# Mutating an antibody Fv against a Streptomyces DNA ligase family protein

The surface covered by the antibody in this example is made of strands, neighbouring helices and the loops that connect them. It belongs to an ATP-dependent DNA ligase family profile domain-containing protein from Streptomyces, and the sequence used may represent a single domain. Binding was never measured: all the structures and effects described here come from computational prediction.

Target sequence: MSHETPRSLEKDGFRAQLARYADGRVQLRSRKGTDMTPSFPGIRDAALGHLPDDTTFLDGELVVWEAGRLAFERLQQRLARRGASATAGAQTWPAHLVTGVRAGS

Starting Fv: VH: QVQLQESGPGLVKPSETLSVTCTVSGGSISSGRYFWGWIRQPPGKGLEWIGSILYSGSTVYNPSLKSRVTISVDTSKNQFSLKLSSVTAADTAVYYCARIGIEFDFDDGDSIFLYFDHWGQGTLVTVSS VL: DIQMTQSPSTLSASVGDSVTITCRASQSVSSELAWYQQKPGKAPKLLIYKASSLQSGVPSRFSGSGSGTEFTLTISSLQPDDFATYYCQQDDDLPLTFGQGTKLEIK

Residues are numbered sequentially along each chain, without an antibody numbering scheme. Antibody residues are marked heavy or light, and all others belong to the target. Each trial mutates the best design so far, called the reference, and is compared with it.

## Trial 1: heavy I102F

The predicted grip of the heavy I102F variant on the target tightens greatly. The starting Fv has no reliable placement, whereas the variant settles with heavy F102, in CDR-H3, against target L58, L97, V98 and T99. Its backbone also hydrogen-bonds to T99, including a main-chain pairing.

Phenylalanine offers a broader, flatter face than isoleucine, which probably lets it cover these mostly nonpolar residues and anchor the loop. The variant becomes the reference.

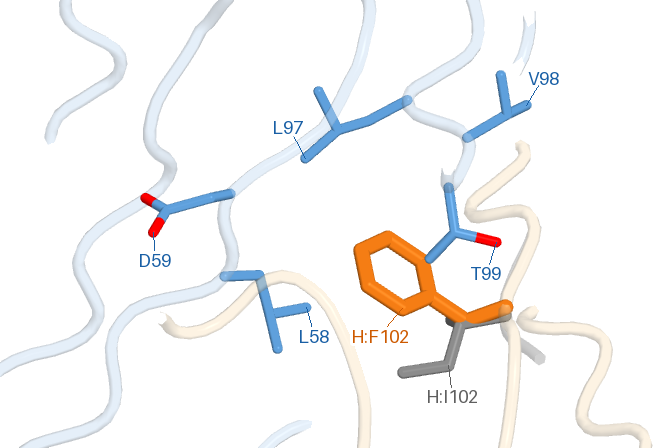
Heavy I102F near target L58, L97, V98 and T99, with the old side chain in gray, the new one in orange and target residues in blue. The close-ups each come from a single predicted structure, whose polar contacts are dashed; only those that persist from model to model count as bonds in the text.

## Trial 2: heavy G101S + F106S

Modelled binding with heavy G101S + F106S worsens sharply, and the Fv no longer docks convincingly. In the reference, heavy G101 only grazes target T99, while heavy F106, further along CDR-H3, lies against F40, I43, L62, A95 and H96.

A small, polar serine is a poor substitute for a ring in such hydrophobic surroundings. However, replacing glycine can also restrict a loop's shape, so the loss cannot be assigned to either mutation alone. Neither is kept.

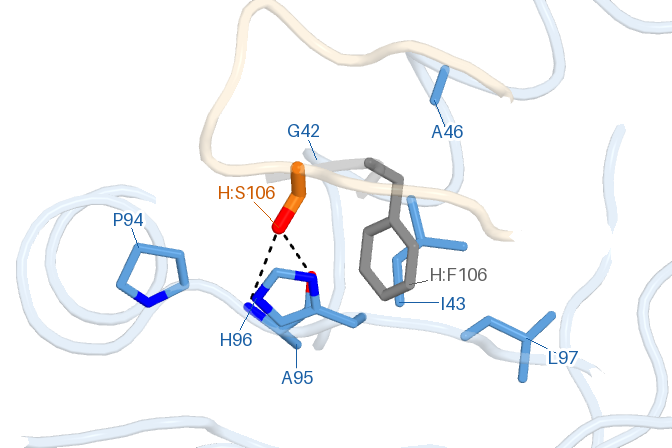
Heavy F106S with target I43, A46, A95, H96 and L97.

## Trial 3: heavy S58Y + F104I

Predicted affinity for the heavy S58Y + F104I variant goes down steeply, leaving no dependable model of the complex. Before mutation, heavy S58 in CDR-H2 hydrogen-bonds to target D54. Heavy F104 in CDR-H3 rests against L18 and the helical A46, A47 and H50, while its backbone pairs with L97.

Tyrosine may be too large for the serine's place, isoleucine may fill the ring's space poorly, or both. The pair is discarded.

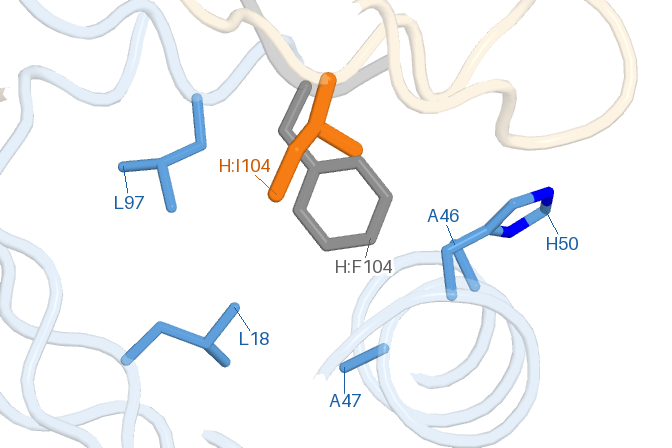
Heavy F104I with target L18, A46, A47, H50 and L97.

## Trial 4: heavy S111I

Introduced into the reference, heavy S111I produces a large loss in predicted binding, again with no trustworthy placement. The original serine in CDR-H3 merely brushes target H50, so lost contacts explain little. More plausibly, the bulky, β-branched isoleucine crowds the helix or disfavors the backbone shape the loop needs. Serine stays.

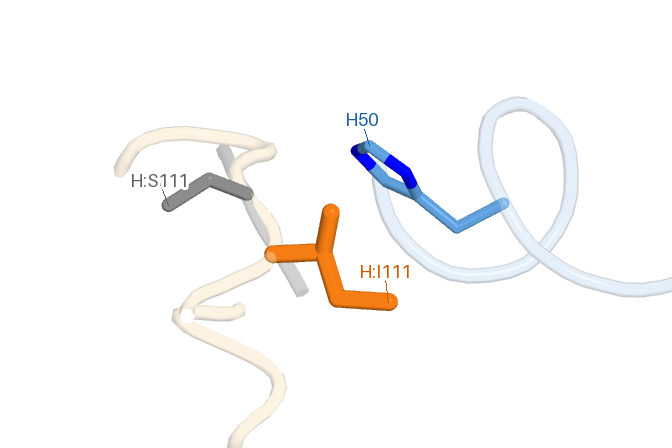
Heavy S111I beside target H50.

## Trial 5: heavy F104M

The modelled grip of the heavy F104M variant loosens. Methionine preserves the backbone bond to target L97 and the contacts with L18 and A46, but exchanges A47 and H50 for L51. Nearby, heavy F106 picks up G42.

This single mutation shows that hydrophobicity alone is not enough here. A rigid ring probably fills the space between strand and helix better than a slender, flexible chain. The reference retains heavy F104.

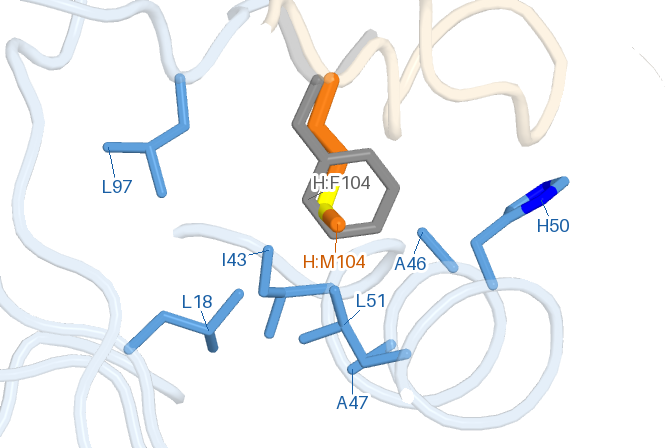
Heavy F104M with target L18, A46, A47, H50, L51 and L97.

## Trial 6: heavy F102M

Computed binding with heavy F102M worsens. Methionine still reaches target L58, L97 and T99, and the backbone hydrogen bonds survive, but contact with V98 disappears. A new salt bridge from heavy R33 to target D59 and a contact from heavy F104 to I43 do not compensate.

Phenylalanine has now outperformed both isoleucine and methionine at this position, suggesting that the patch rewards a broad aromatic surface. The mutation is dropped.

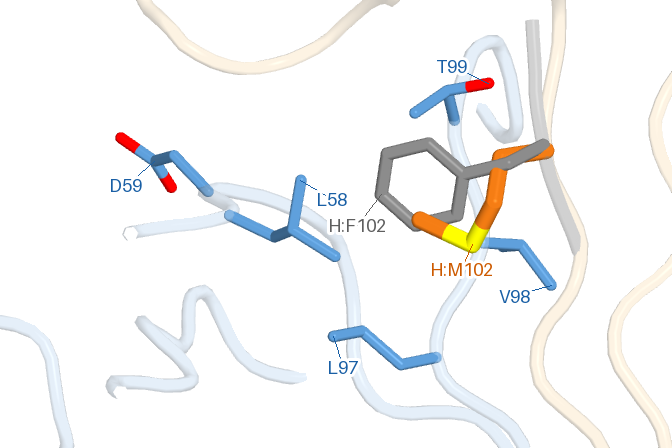
Heavy F102M with target L58, L97, V98 and T99.

## Trial 7: heavy S111G

Predicted affinity for the heavy S111G variant goes up. Like serine, glycine makes only glancing contact with target H50, and the changes appear elsewhere. Heavy L54 gains T55 and L58, heavy F104 trades H50 for L51, and heavy D110 leaves A46.

Glycine ranks above serine and isoleucine far below, so a lack of bulk or greater backbone freedom probably helps the Fv seat itself. Heavy S111G joins the reference.

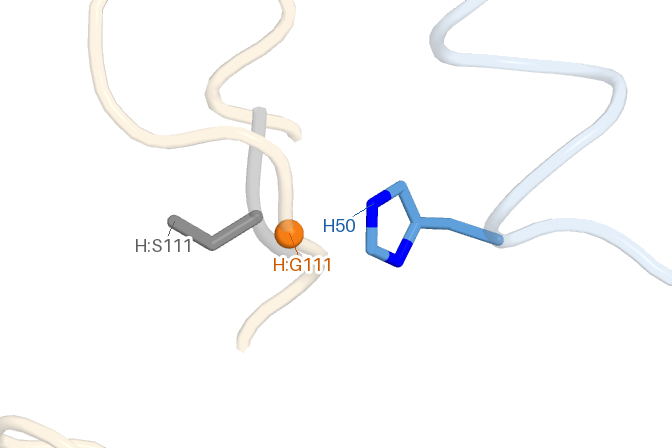
Heavy S111G beside target H50.

## Trial 8: heavy F35G + Y55D

Introduced into the reference, heavy F35G + Y55D produces a large loss in modelled binding, and the Fv's position becomes uncertain. The original rings meet adjacent target residues: heavy F35 in CDR-H1 contacts L58, and heavy Y55 in CDR-H2 contacts F57.

Glycine removes one side chain outright, while aspartate brings negative charge to a stretch already bearing target D54 and D59. Either could be responsible, and neither is carried forward.

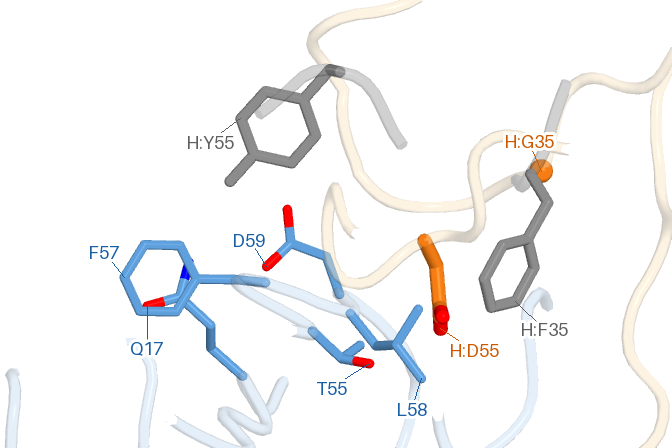
Heavy F35G + Y55D, shown in the reference pose with target T55, F57, L58 and D59.

## Trial 9: heavy L54F + light S31H

The predicted grip of the heavy L54F + light S31H variant tightens. In CDR-H2, phenylalanine keeps the leucine's contacts with target T55 and L58 and extends to F57. Light residue 31, in CDR-L1, makes no lasting contact as either serine or histidine.

The polar network shifts too. Heavy R33 forms a salt bridge with target D59, and heavy Y55 and S56 hydrogen-bond to the backbones of F57 and D54, respectively. Heavy S56 and S58 release the backbone of T56. The larger ring is the likelier source of the gain, although the mutations are not tested separately. Both enter the reference.

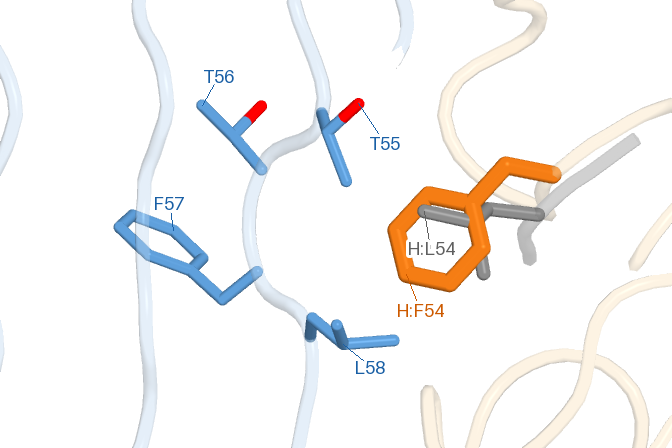
Heavy L54F with target T55, T56, F57 and L58.

## Trial 10: heavy R33N + Y55H

Predicted binding with heavy R33N + Y55H worsens markedly. Heavy R33 in CDR-H1, although close to the like-charged target R15, forms salt bridges with D59 and E61 and hydrogen-bonds to the T99 backbone. The short, neutral asparagine retains only its packing against D59.

Meanwhile, heavy H55 just skims target F57, losing the tyrosine's contact with T56 and its bond to the F57 backbone. Heavy S56 also releases D54. Lost charge pairing and lost tyrosine contacts are both plausible causes, and the pair is rejected.

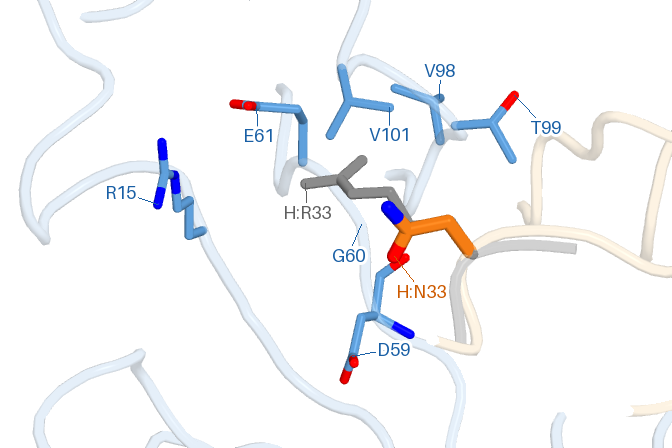
Heavy R33N with target R15, D59, E61 and T99.

## Trial 11: heavy D110A

Predicted affinity for the heavy D110A variant stays about the same. The CDR-H3 aspartate has no persistent target partner, whereas alanine touches A46 and hydrogen-bonds through its backbone to H50. These additions may be too peripheral to matter, or may be offset by losing the aspartate. The reference is unchanged.

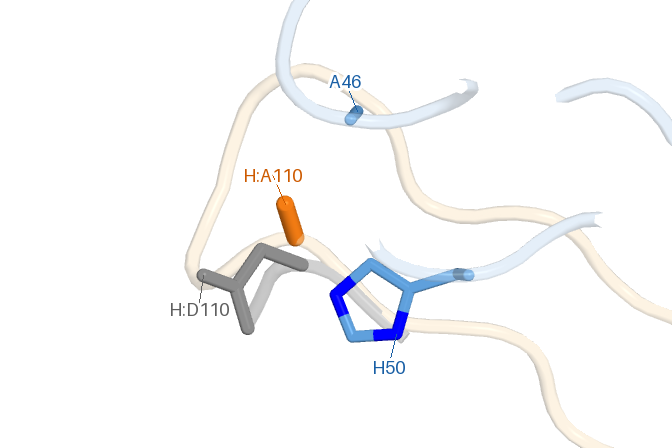
Heavy D110A with target A46 and H50.

## Trial 12: heavy D108L

Introduced into the reference, heavy D108L produces a large loss in computed binding. Both side chains lie against target P94, so the local contacts do not explain it. Elsewhere, the salt bridge between heavy R33 and target D59 disappears. The aspartate may help shape CDR-H3 or suit a partly solvated position, and it is retained.

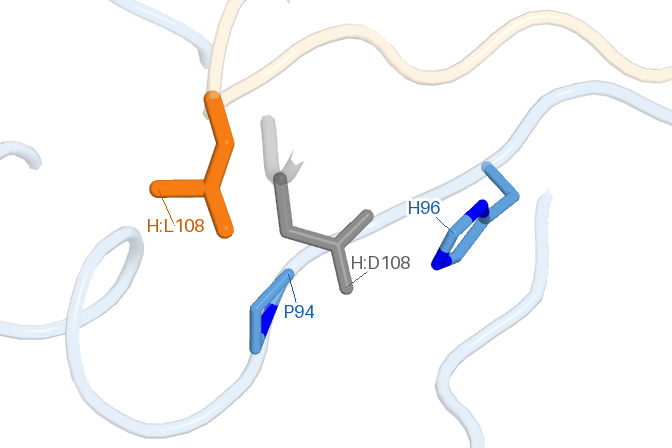
Heavy D108L with target P94 and H96.

## Trial 13: heavy S30D

The modelled grip of the heavy S30D variant neither tightens nor loosens appreciably. This CDR-H1 position has no stable target contact before or after, which probably explains its tolerance of a charge. Heavy R33 gains packing against target T99, while heavy S56 loses its bond to the D54 backbone. The mutation is not adopted.

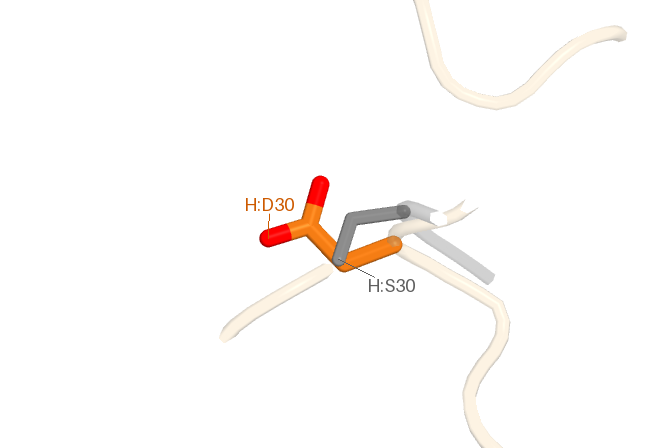
Heavy S30D, with no target residue near enough to be drawn.

## Trial 14: heavy E103V

Predicted binding with heavy E103V worsens greatly. Valine, like glutamate, lies against target V98, and the recorded changes fall in CDR-H2. Heavy F54 loses T55 and heavy S56 loses its bond to D54, while heavy Y55 gains packing with F57 and heavy S58 bonds to D54.

These exchanges offer no clear explanation. Glutamate's length or charge may support the CDR-H3 segment between the two phenylalanines, so a nonpolar neighbour need not call for a nonpolar side chain. Glutamate remains.

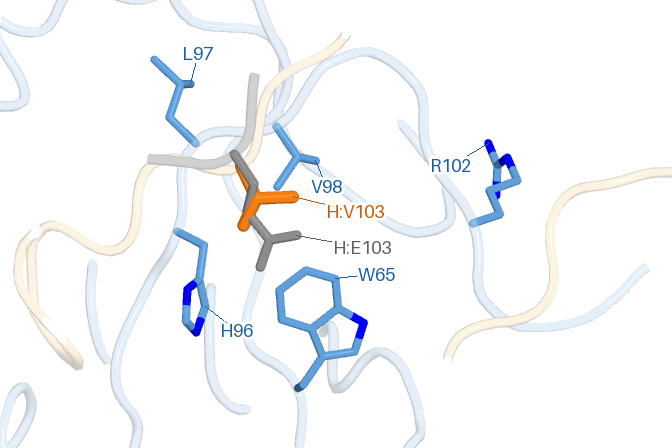
Heavy E103V with target H96, L97, V98 and R102.

## Trial 15: light Y49E

Predicted affinity for the light Y49E variant stays essentially the same. The framework tyrosine rests against target R102, but glutamate makes no sustained contact, despite its complementary charge. Heavy Y55 gains a hydrogen bond to the target T56 backbone. The tyrosine's contact appears to contribute little, and the reference stands.

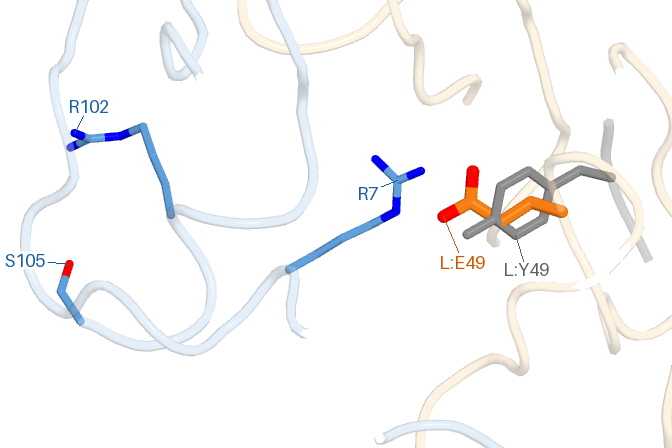
Light Y49E with target R7, R102 and S105.

## The resulting design

The best design is the trial 9 variant, carrying heavy I102F + S111G + L54F and light S31H. Its predicted binding is far better than that of the starting Fv, although the interface is modelled with only moderate confidence.

Final Fv: VH: QVQLQESGPGLVKPSETLSVTCTVSGGSISSGRYFWGWIRQPPGKGLEWIGSIFYSGSTVYNPSLKSRVTISVDTSKNQFSLKLSSVTAADTAVYYCARIGFEFDFDDGDGIFLYFDHWGQGTLVTVSS VL: DIQMTQSPSTLSASVGDSVTITCRASQSVSHELAWYQQKPGKAPKLLIYKASSLQSGVPSRFSGSGSGTEFTLTISSLQPDDFATYYCQQDDDLPLTFGQGTKLEIK

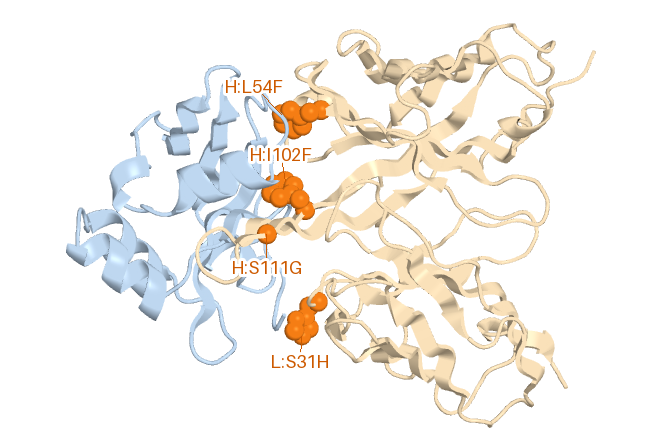
The whole final complex, with the target in pale blue, the Fv in pale orange and side chains that differ from the start as orange spheres.

## What this target wants from a binder

The predictions favor a heavy-chain interface built on an aromatic CDR-H3 whose backbone pairs with target L97 and T99. Single mutations support phenylalanine at heavy 102, against L58, L97 and V98, and at heavy 104, between L18 and the helix bearing A46. Glycine is preferred at heavy 111.

Evidence from paired mutations is less specific. It is consistent with heavy F106 against target F40, I43 and L62, with heavy F35, F54 and Y55 along the T55 to L58 stretch, and with positively charged heavy R33 facing D59 and E61. Heavy D107 also forms a modelled salt bridge with target R78, but is untested.

The predictions disfavor methionine in place of heavy F102 or F104, bulk at heavy 111, and the hydrophobic replacements tried for heavy E103 and D108. Heavy 30, heavy 110 and light 49 tolerate the mutations tested, with no clear predicted gain.